The target is DNA topoisomerase IV from Gilvibacter, possibly just one domain of it.

Target sequence: MKKILLLSCCFILLFACQEPERDCPNFKTGTFTFEEFVGGELKQTTFVRNDSIEIDYYDEKIDTFSIRWINDCEYVMKNLRPKNQSEERPVHFKILKTEGDTYTFEYAMVIKKNKANKRYVRQGTAKKVSEETSRN

The binder is a 91-residue minibinder, which starts as: GEFNFDFDLEEFAKNSKDAKELEKEYDKFEKDFEKEFDKLMKKLDELEEKKAKGDEGAEEEIEELEELMYRTYARFSNIYFEYRFIIREKR

This is the structural model for those sequences.
Amino acid sequence: MKKILLLSCCFILLFACQEPERDCPNFKTGTFTFEEFVGGELKQTTFVRNDSIEIDYYDEKIDTFSIRWINDCEYVMKNLRPKNQSEERPVHFKILKTEGDTYTFEYAMVIKKNKANKRYVRQGTAKKVSEETSRN
Amino acid sequence: GEFNFDFDLEEFAKNSKDAKELEKEYDKFEKDFEKEFDKLMKKLDELEEKKAKGDEGAEEEIEELEELMYRTYARFSNIYFEYRFIIREKR
Repeated sequence: MKKILLLSCCFILLFACQEPERDCPNFKTGTFTFEEFVGGELKQTTFVRNDSIEIDYYDEKIDTFSIRWINDCEYVMKNLRPKNQSEERPVHFKILKTEGDTYTFEYAMVIKKNKANKRYVRQGTAKKVSEETSRN
Repeated sequence: GEFNFDFDLEEFAKNSKDAKELEKEYDKFEKDFEKEFDKLMKKLDELEEKKAKGDEGAEEEIEELEELMYRTYARFSNIYFEYRFIIREKR
């Protein structure tokens, strides 16, 4: 009887050792920053996302995208004003990890017929800086 | 064989006089990638058929082709995202 109880406790502990659920809904909307090094300089993109639109601000330039969420943690982004054929290509985003006001994401080109077993993805980290979903 | 995947983004960006010229060169490159990647996909279909018919050598050829497809896809993906960043700078 004690051995059965111990096995039950171990089984419960195995379920309790699962990673905490990602808090993806917290990052669906708001104002965010993303930083990267470009030519040895730290550059920042600010972006504002609501339920269906993201606006990226980089230097004095603006790009506007549509957002279609596939599930709580994944969405497809398309440029709403593509200037050429390459800008028409959708990008798939996936939130991998959330921690406080930051999230780690991966992104990849959407390719209609990719039969390879491996997918090449790029990663980034973004920080939510406010709940504001618009910028004047 | 290998597909000739020759595109030097930094060189084209340096030598292009404006964003439109760089966009034109990149569009040619993307079309060439799509054509080459389609050829790899068709070859993969052919090898999968050989494997289904019991060709013992097909599995190794499939593994080699999938690795080539991954490297080709990865190289294109890096160039695509770097181009998108650079073209924003040039505009």

The site on the target combines strand residues such as V38, V91, Y107, M109 and R122, a short helix around S86 with R89 nearby, and a lysine-rich loop running from I111 to Y120. The binder meets it mainly with helix 3, supported by helix 2. All structures and effects on binding described here come from computation, not experiment. Each variant is made from, and compared with, the best design so far, called the parent sequence. Changes always refer to binder residues.

The first variant, E66Q/F81Y/R88Q, is predicted to weaken binding. In the parent sequence, E66 hydrogen-bonds to target N117, R88 forms a salt bridge with target D63, and F81 nestles among target V91, Y107, A108, M109 and R122. The variant cannot be placed reliably on the target, so its contacts are unknown. A hydroxyl may suit the largely nonpolar surroundings of F81 poorly, and glutamine cannot replace the charge of R88.

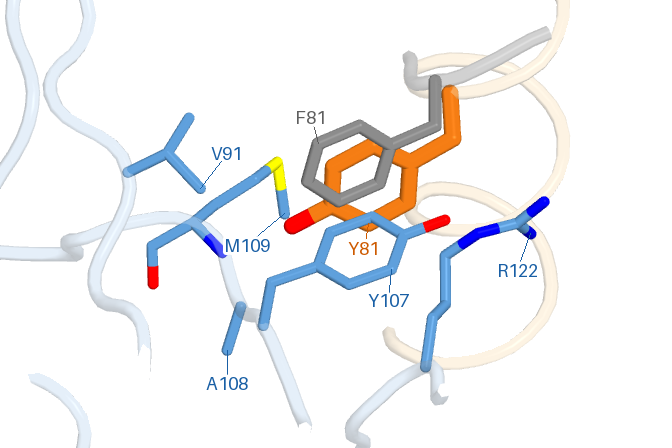
F81Y overlaid on the parent's pose, with the old side chain in gray, the new one in orange, and target V91, Y107, A108, M109 and R122 in blue. The close-ups each come from a single predicted structure, whose polar contacts are dashed; the description keeps to bonds found in a majority of the models.

E66D/E82D is predicted to strengthen binding greatly. Both changes shorten an acidic side chain on helix 3. D66 gives up the hydrogen bond to target N117 and only grazes that loop, while D82 forms a salt bridge with target R122, where E82 had no lasting contact. Binder E23 and Y83 also gain contacts with target N84 and S86, respectively. The new bridge is a plausible cause, although neither change is tested alone. This variant becomes the parent sequence.

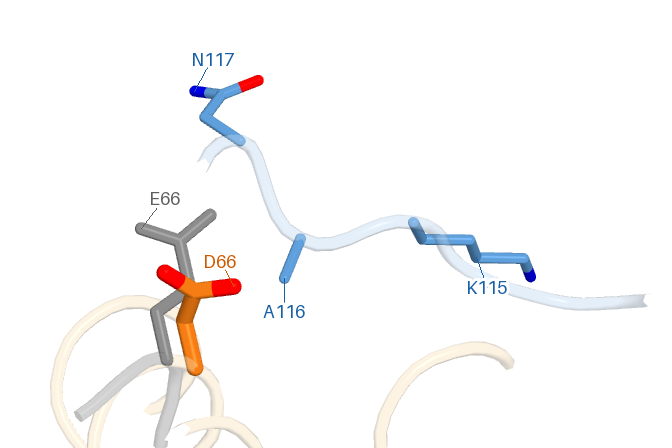
E66D beside target K115, A116 and N117.

With Y70V/Y73L/N78Y, binding is predicted to weaken sharply. Y70 lies against target K118, R119 and Y120, whereas V70 makes no stable contact. L73 still reaches the target loop but loses the tyrosine's packing against M109 and Y120, and Y78 lacks the asparagine's hydrogen bond to target Y120. All three changes thus withdraw from the same target ring, which may explain the loss.

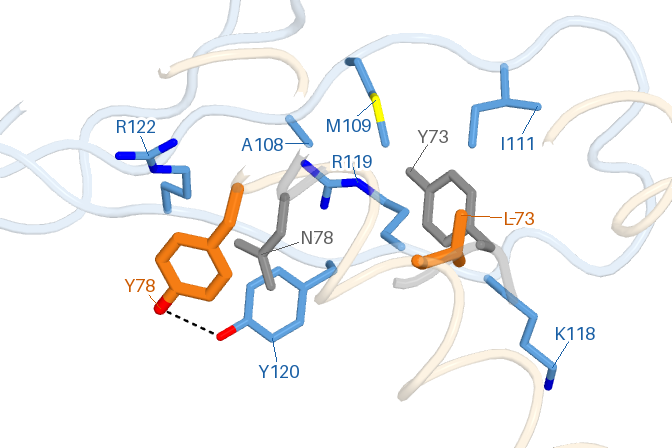
Y73L and N78Y with target M109, I111, K118, R119, Y120 and R122.

Y83F/F85P is predicted to weaken binding greatly. In the parent sequence, Y83 touches target S86, and F85 covers target F34, E36 and V38. The changes remove a hydroxyl from one position and an aromatic ring from the other. With no dependable model of the new complex, it is unclear whether either change or their combination is responsible.

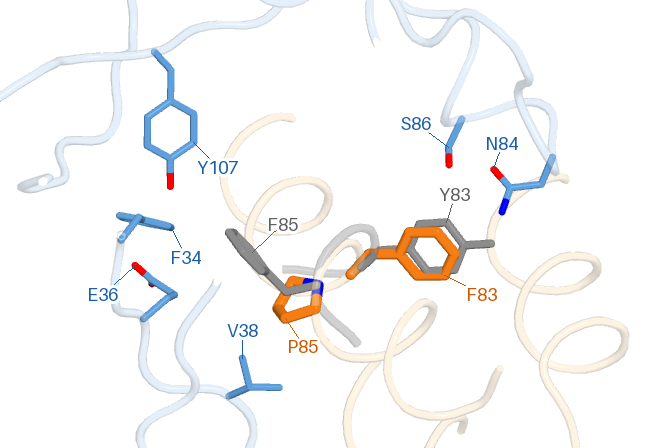
F85P and Y83F overlaid on the parent's pose, near target F34, E36, V38 and S86.

Next, E23Q/L44F/R88Y is predicted to make binding much weaker. E23 hydrogen-bonds to target N84, L44 rests against target K115, and R88 hydrogen-bonds to target T45 while lying along Y58. The variant's placement is uncertain. Rigid rings may fit poorly where the more adaptable leucine and arginine sit, but the three effects cannot be separated.

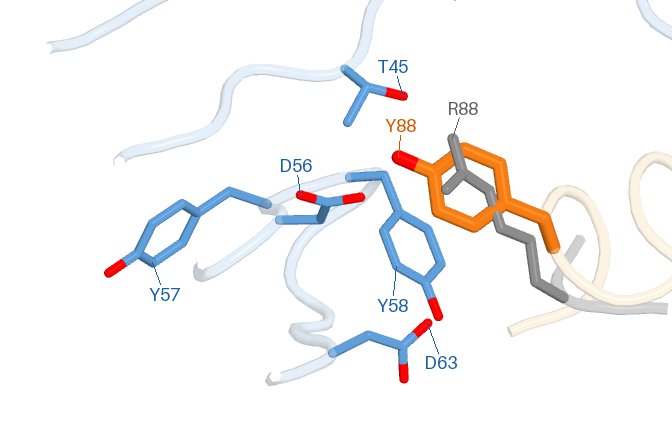
R88Y overlaid on the parent's pose, among target T45, D56, Y58 and D63.

The pair D27N/R84L is predicted to weaken binding. Position 27 only brushes the target before and after. R84, however, hydrogen-bonds to the backbone of target S86 and packs against S86 and E87, while leucine has no side-chain donor and scarcely reaches E87. The salt bridge from binder E34 to target R89 also disappears, so the cost probably lies in these polar links.

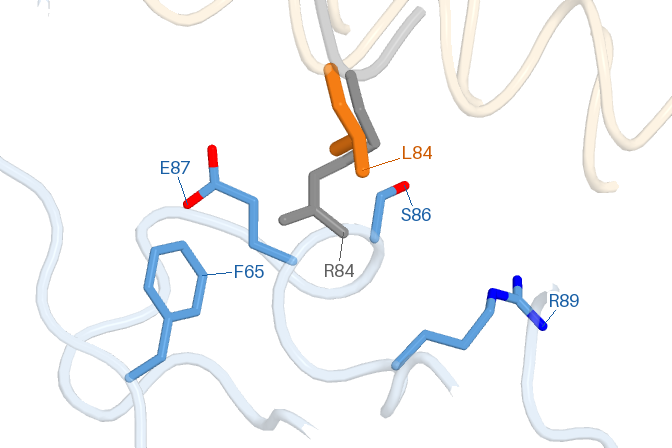
R84L with target F65, S86, E87 and R89.

For S77W/I87N, the prediction is far weaker binding. S77 sits against target Y120 in the middle of helix 3's binding face, whereas I87 is only at the fringe of target N84. No reliable bound arrangement emerges. Tryptophan may simply be too large for a space that serine occupies.

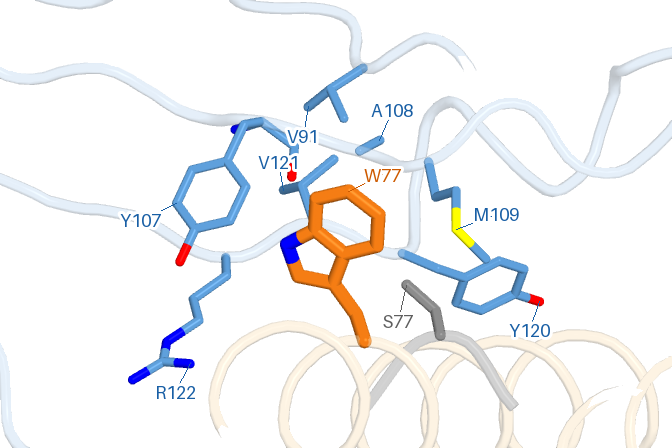
S77W among target V91, Y107, M109, Y120 and R122.

Y26H/F76Q/F85A is predicted to weaken binding severely. In the parent sequence, Y26 leans on target S86, F76 on target M109, and F85 on the target strand around V38. The new contacts cannot be established, but making three aromatic side chains smaller or more polar at once plausibly removes too much nonpolar surface.

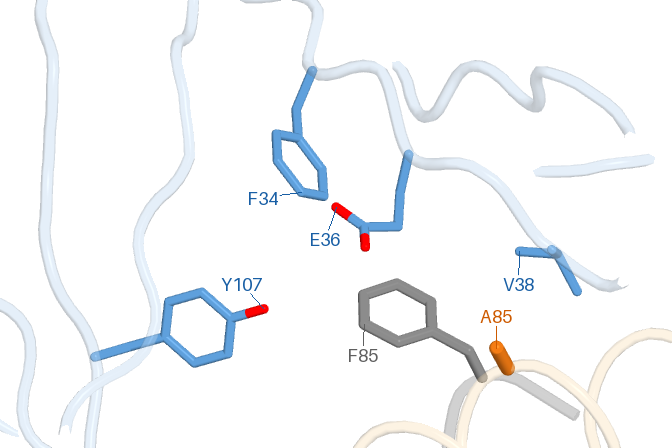
F85A overlaid on the parent's pose, facing target F34, E36, V38 and Y107.

D45L/F81P brings a large predicted weakening of binding. Leucine cannot keep the salt bridge from D45 to target K115, and proline cannot fill the space F81 takes up between target V91, Y107 and M109. Proline also lacks a backbone amide hydrogen and may distort helix 3 at this point. These are inferences from the parent sequence, since the variant has no trustworthy pose.

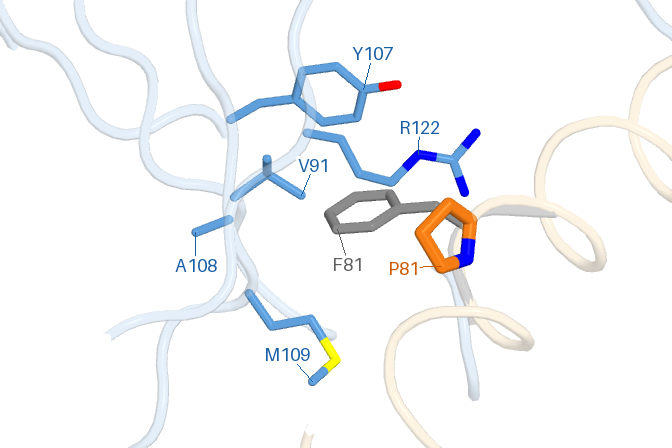
F81P overlaid on the parent's pose, with target V91, Y107, A108, M109 and R122.

S77G/E89A is predicted to weaken binding greatly. Glycine removes the side chain that meets target Y120 and tends to destabilize helices. Alanine removes a possible repulsion between E89 and target D59, but also the acid lying against target K43. The complex is not modelled with confidence, though any relief from repulsion seems to be outweighed.

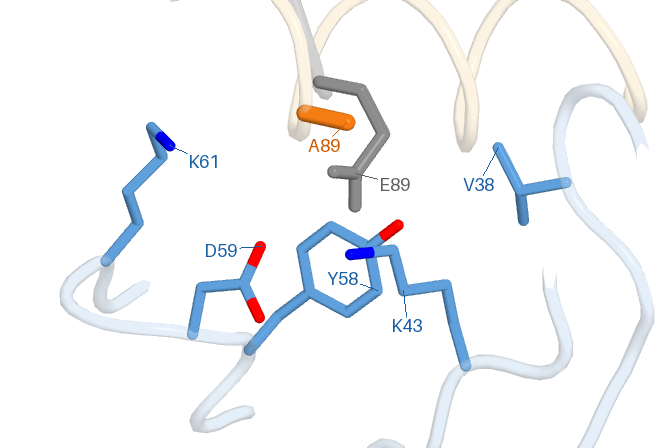
E89A near target V38, K43, Y58, D59 and K61.

With Y70H/Y83H, binding is predicted to weaken. H83 gains a hydrogen bond to target S86, but H70 only skims the target loop against which Y70 packs. Binder E67 also loses its salt bridge to target K118, and binder M41 and R84 lose packing contacts. A new hydrogen bond apparently does not pay for a looser fit elsewhere.

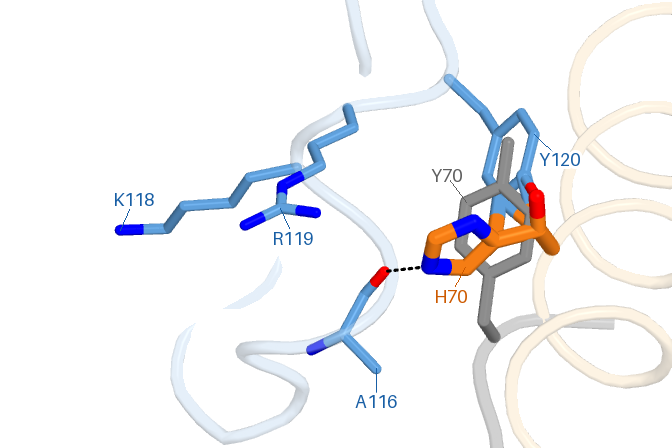
Y70H beside target A116, K118, R119 and Y120.

E23P/S77E/R91M is predicted to weaken binding by a wide margin. The changes remove the side chains that link E23 to target N84 by a hydrogen bond and R91 to target E87 by a salt bridge. They also put a proline in helix 2 and a larger, charged group at position 77, next to target Y120. Any of these could matter, and the variant's position is too uncertain to tell.

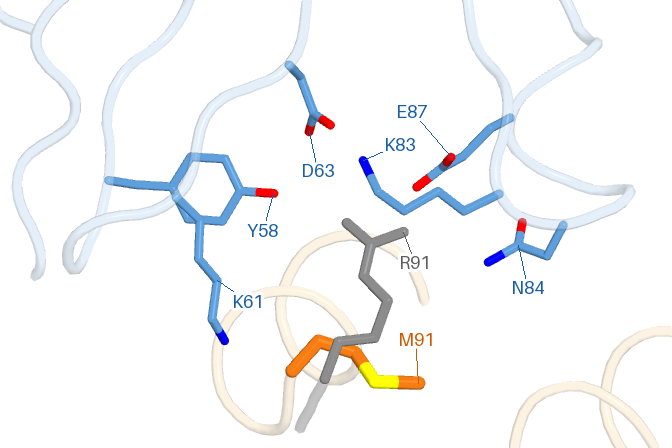
R91M overlaid on the parent's pose, near target K61, D63, K83 and E87.

E30D/L44V/N78E is predicted to strengthen binding. D30 keeps the salt bridge to target R89 and adds a hydrogen bond to target Q85. V44 lets go of target K115. E78 still packs against target Y120 but no longer hydrogen-bonds to it, while binder Y73 gains a bond to that residue's backbone. The shorter acid at 30 and the extra negative charge near target R122 may outweigh the losses, which include the bond from E23 to target N84. All three changes enter the parent sequence.

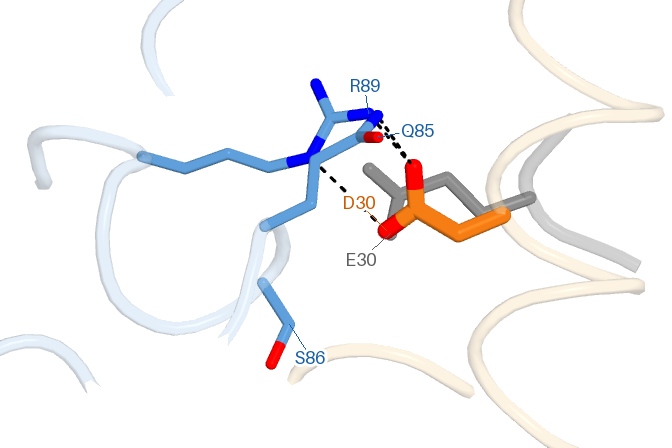
E30D with target Q85, S86 and R89.

For D27N/E34V/A74G, weaker binding is predicted. Position 27 again stays marginal. Valine cannot form the salt bridge that E34 makes with target R89, and glycine lacks the methyl group that A74 presses against target Y120. Either loss could account for the result, and new packing by binder F33 and M41 does not appear to compensate.

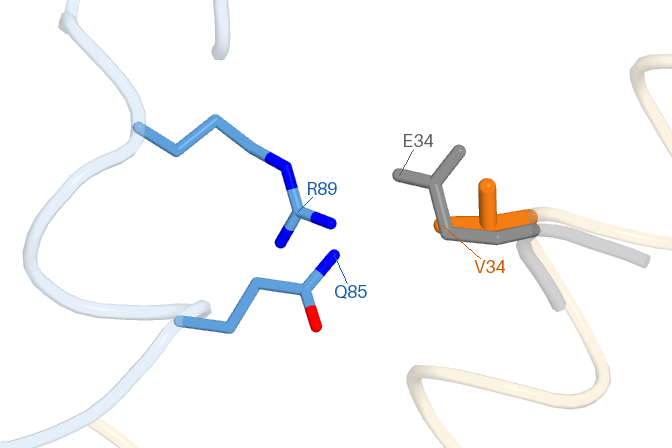
E34V beside target Q85 and R89.

F76V/D82E/R91Y is predicted to weaken binding sharply. V76 keeps contact with target M109 but loses R89, and Y91 gives up the salt bridge to target E87 and the backbone hydrogen bond to target K61. Restoring glutamate at 82 abolishes the bridge to target R122. This supports the idea that side-chain length matters there as well as charge, although the other changes may share the blame.

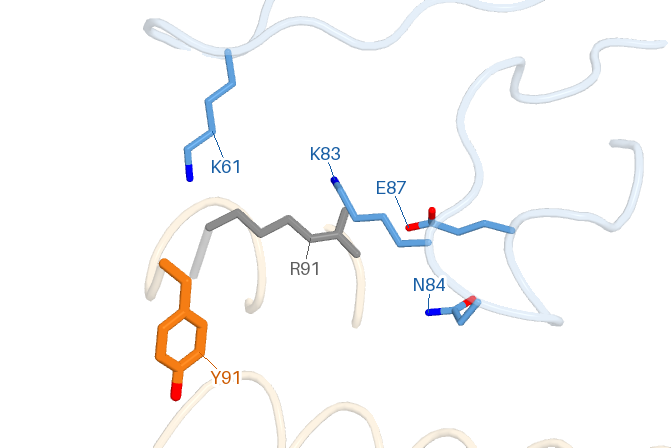
R91Y near target K61, K83, N84 and E87.

D66K/Y70D/F85P is predicted to strengthen binding. K66 reaches target N117, where D66 had no persistent contact. D70 trades the tyrosine's packing against target R119 for hydrogen bonds to the backbone of target N117 and K118, and its charge probably suits this basic loop. P85 still touches target E36 and V38, though no longer F34.

F85P also appears in the much poorer Y83F/F85P, a reminder that a combination's result does not apply to each member. Proline may be tolerated this late in helix 3, or its partners may offset a cost. This variant becomes the parent sequence.

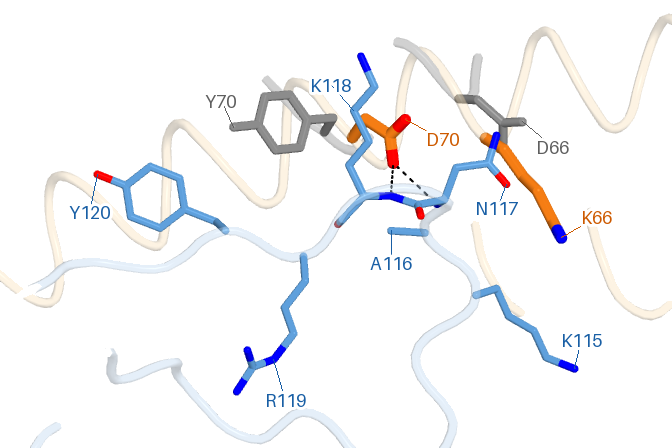
Y70D and D66K along the target loop from K115 to Y120.

E23I/Y80M is predicted to weaken binding greatly. In the parent sequence, E23 once more hydrogen-bonds to target N84, while Y80 bonds to the backbone of target S86 and packs against S86, R89 and M109. The variant cannot be positioned reliably, but neither new side chain is suited to those hydrogen bonds, and methionine lacks the broad face of the ring.

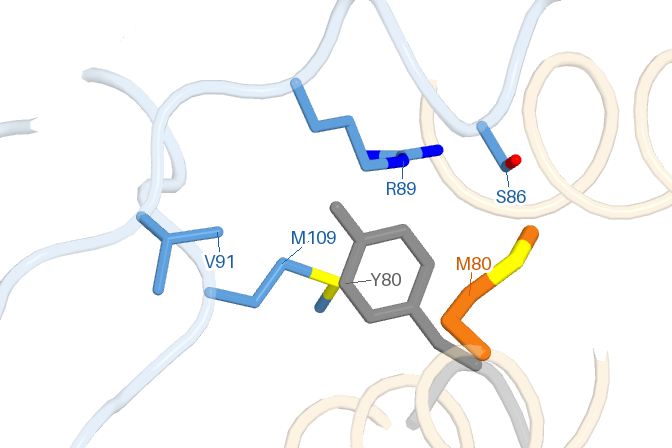
Y80M overlaid on the parent's pose, with target S86, R89, V91 and M109.

The best design overall is therefore the one produced by D66K/Y70D/F85P. Relative to the start it carries E30D/L44V/E66K/Y70D/N78E/E82D/F85P, and it is predicted to bind much more strongly, with a confidently modelled interface.

Final sequence: GEFNFDFDLEEFAKNSKDAKELEKEYDKFDKDFEKEFDKLMKKVDELEEKKAKGDEGAEEEIEELKELMDRTYARFSEIYFDYRPIIREKR

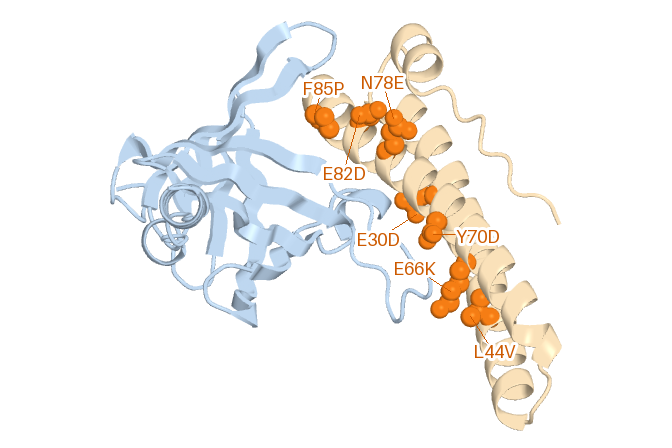
The final complex, with the target in pale blue, the binder in pale orange, and side chains that differ from the start as orange spheres.

Because every variant combines changes, lessons about single positions remain inferences. At the centre of the interface, the predictions favor an aromatic face on helix 3: binder Y73, F76, Y80 and F81 gather around target M109, with F81 extending to V91 and Y107. Between these rings, the small side chains of A74 and S77 fit against target Y120.

Around that core, the predictions favor well-placed acids facing the target's basic residues. Aspartate suits binder position 82 opposite R122, position 30 opposite Q85 and R89, and position 70 against the backbone of N117 and K118. Glutamate is accommodated at 78 and lysine at 66. The best design also keeps the salt bridges from binder E34, D45 and R91 to target R89, K115 and E87, respectively, and the hydrogen bond from E23 to target N84.

The predictions argue against shrinking the central aromatics, placing glycine at 74 or 77, adding bulk or charge at 77, putting proline at 23 or 81, and exchanging the salt-bridging residues for uncharged ones.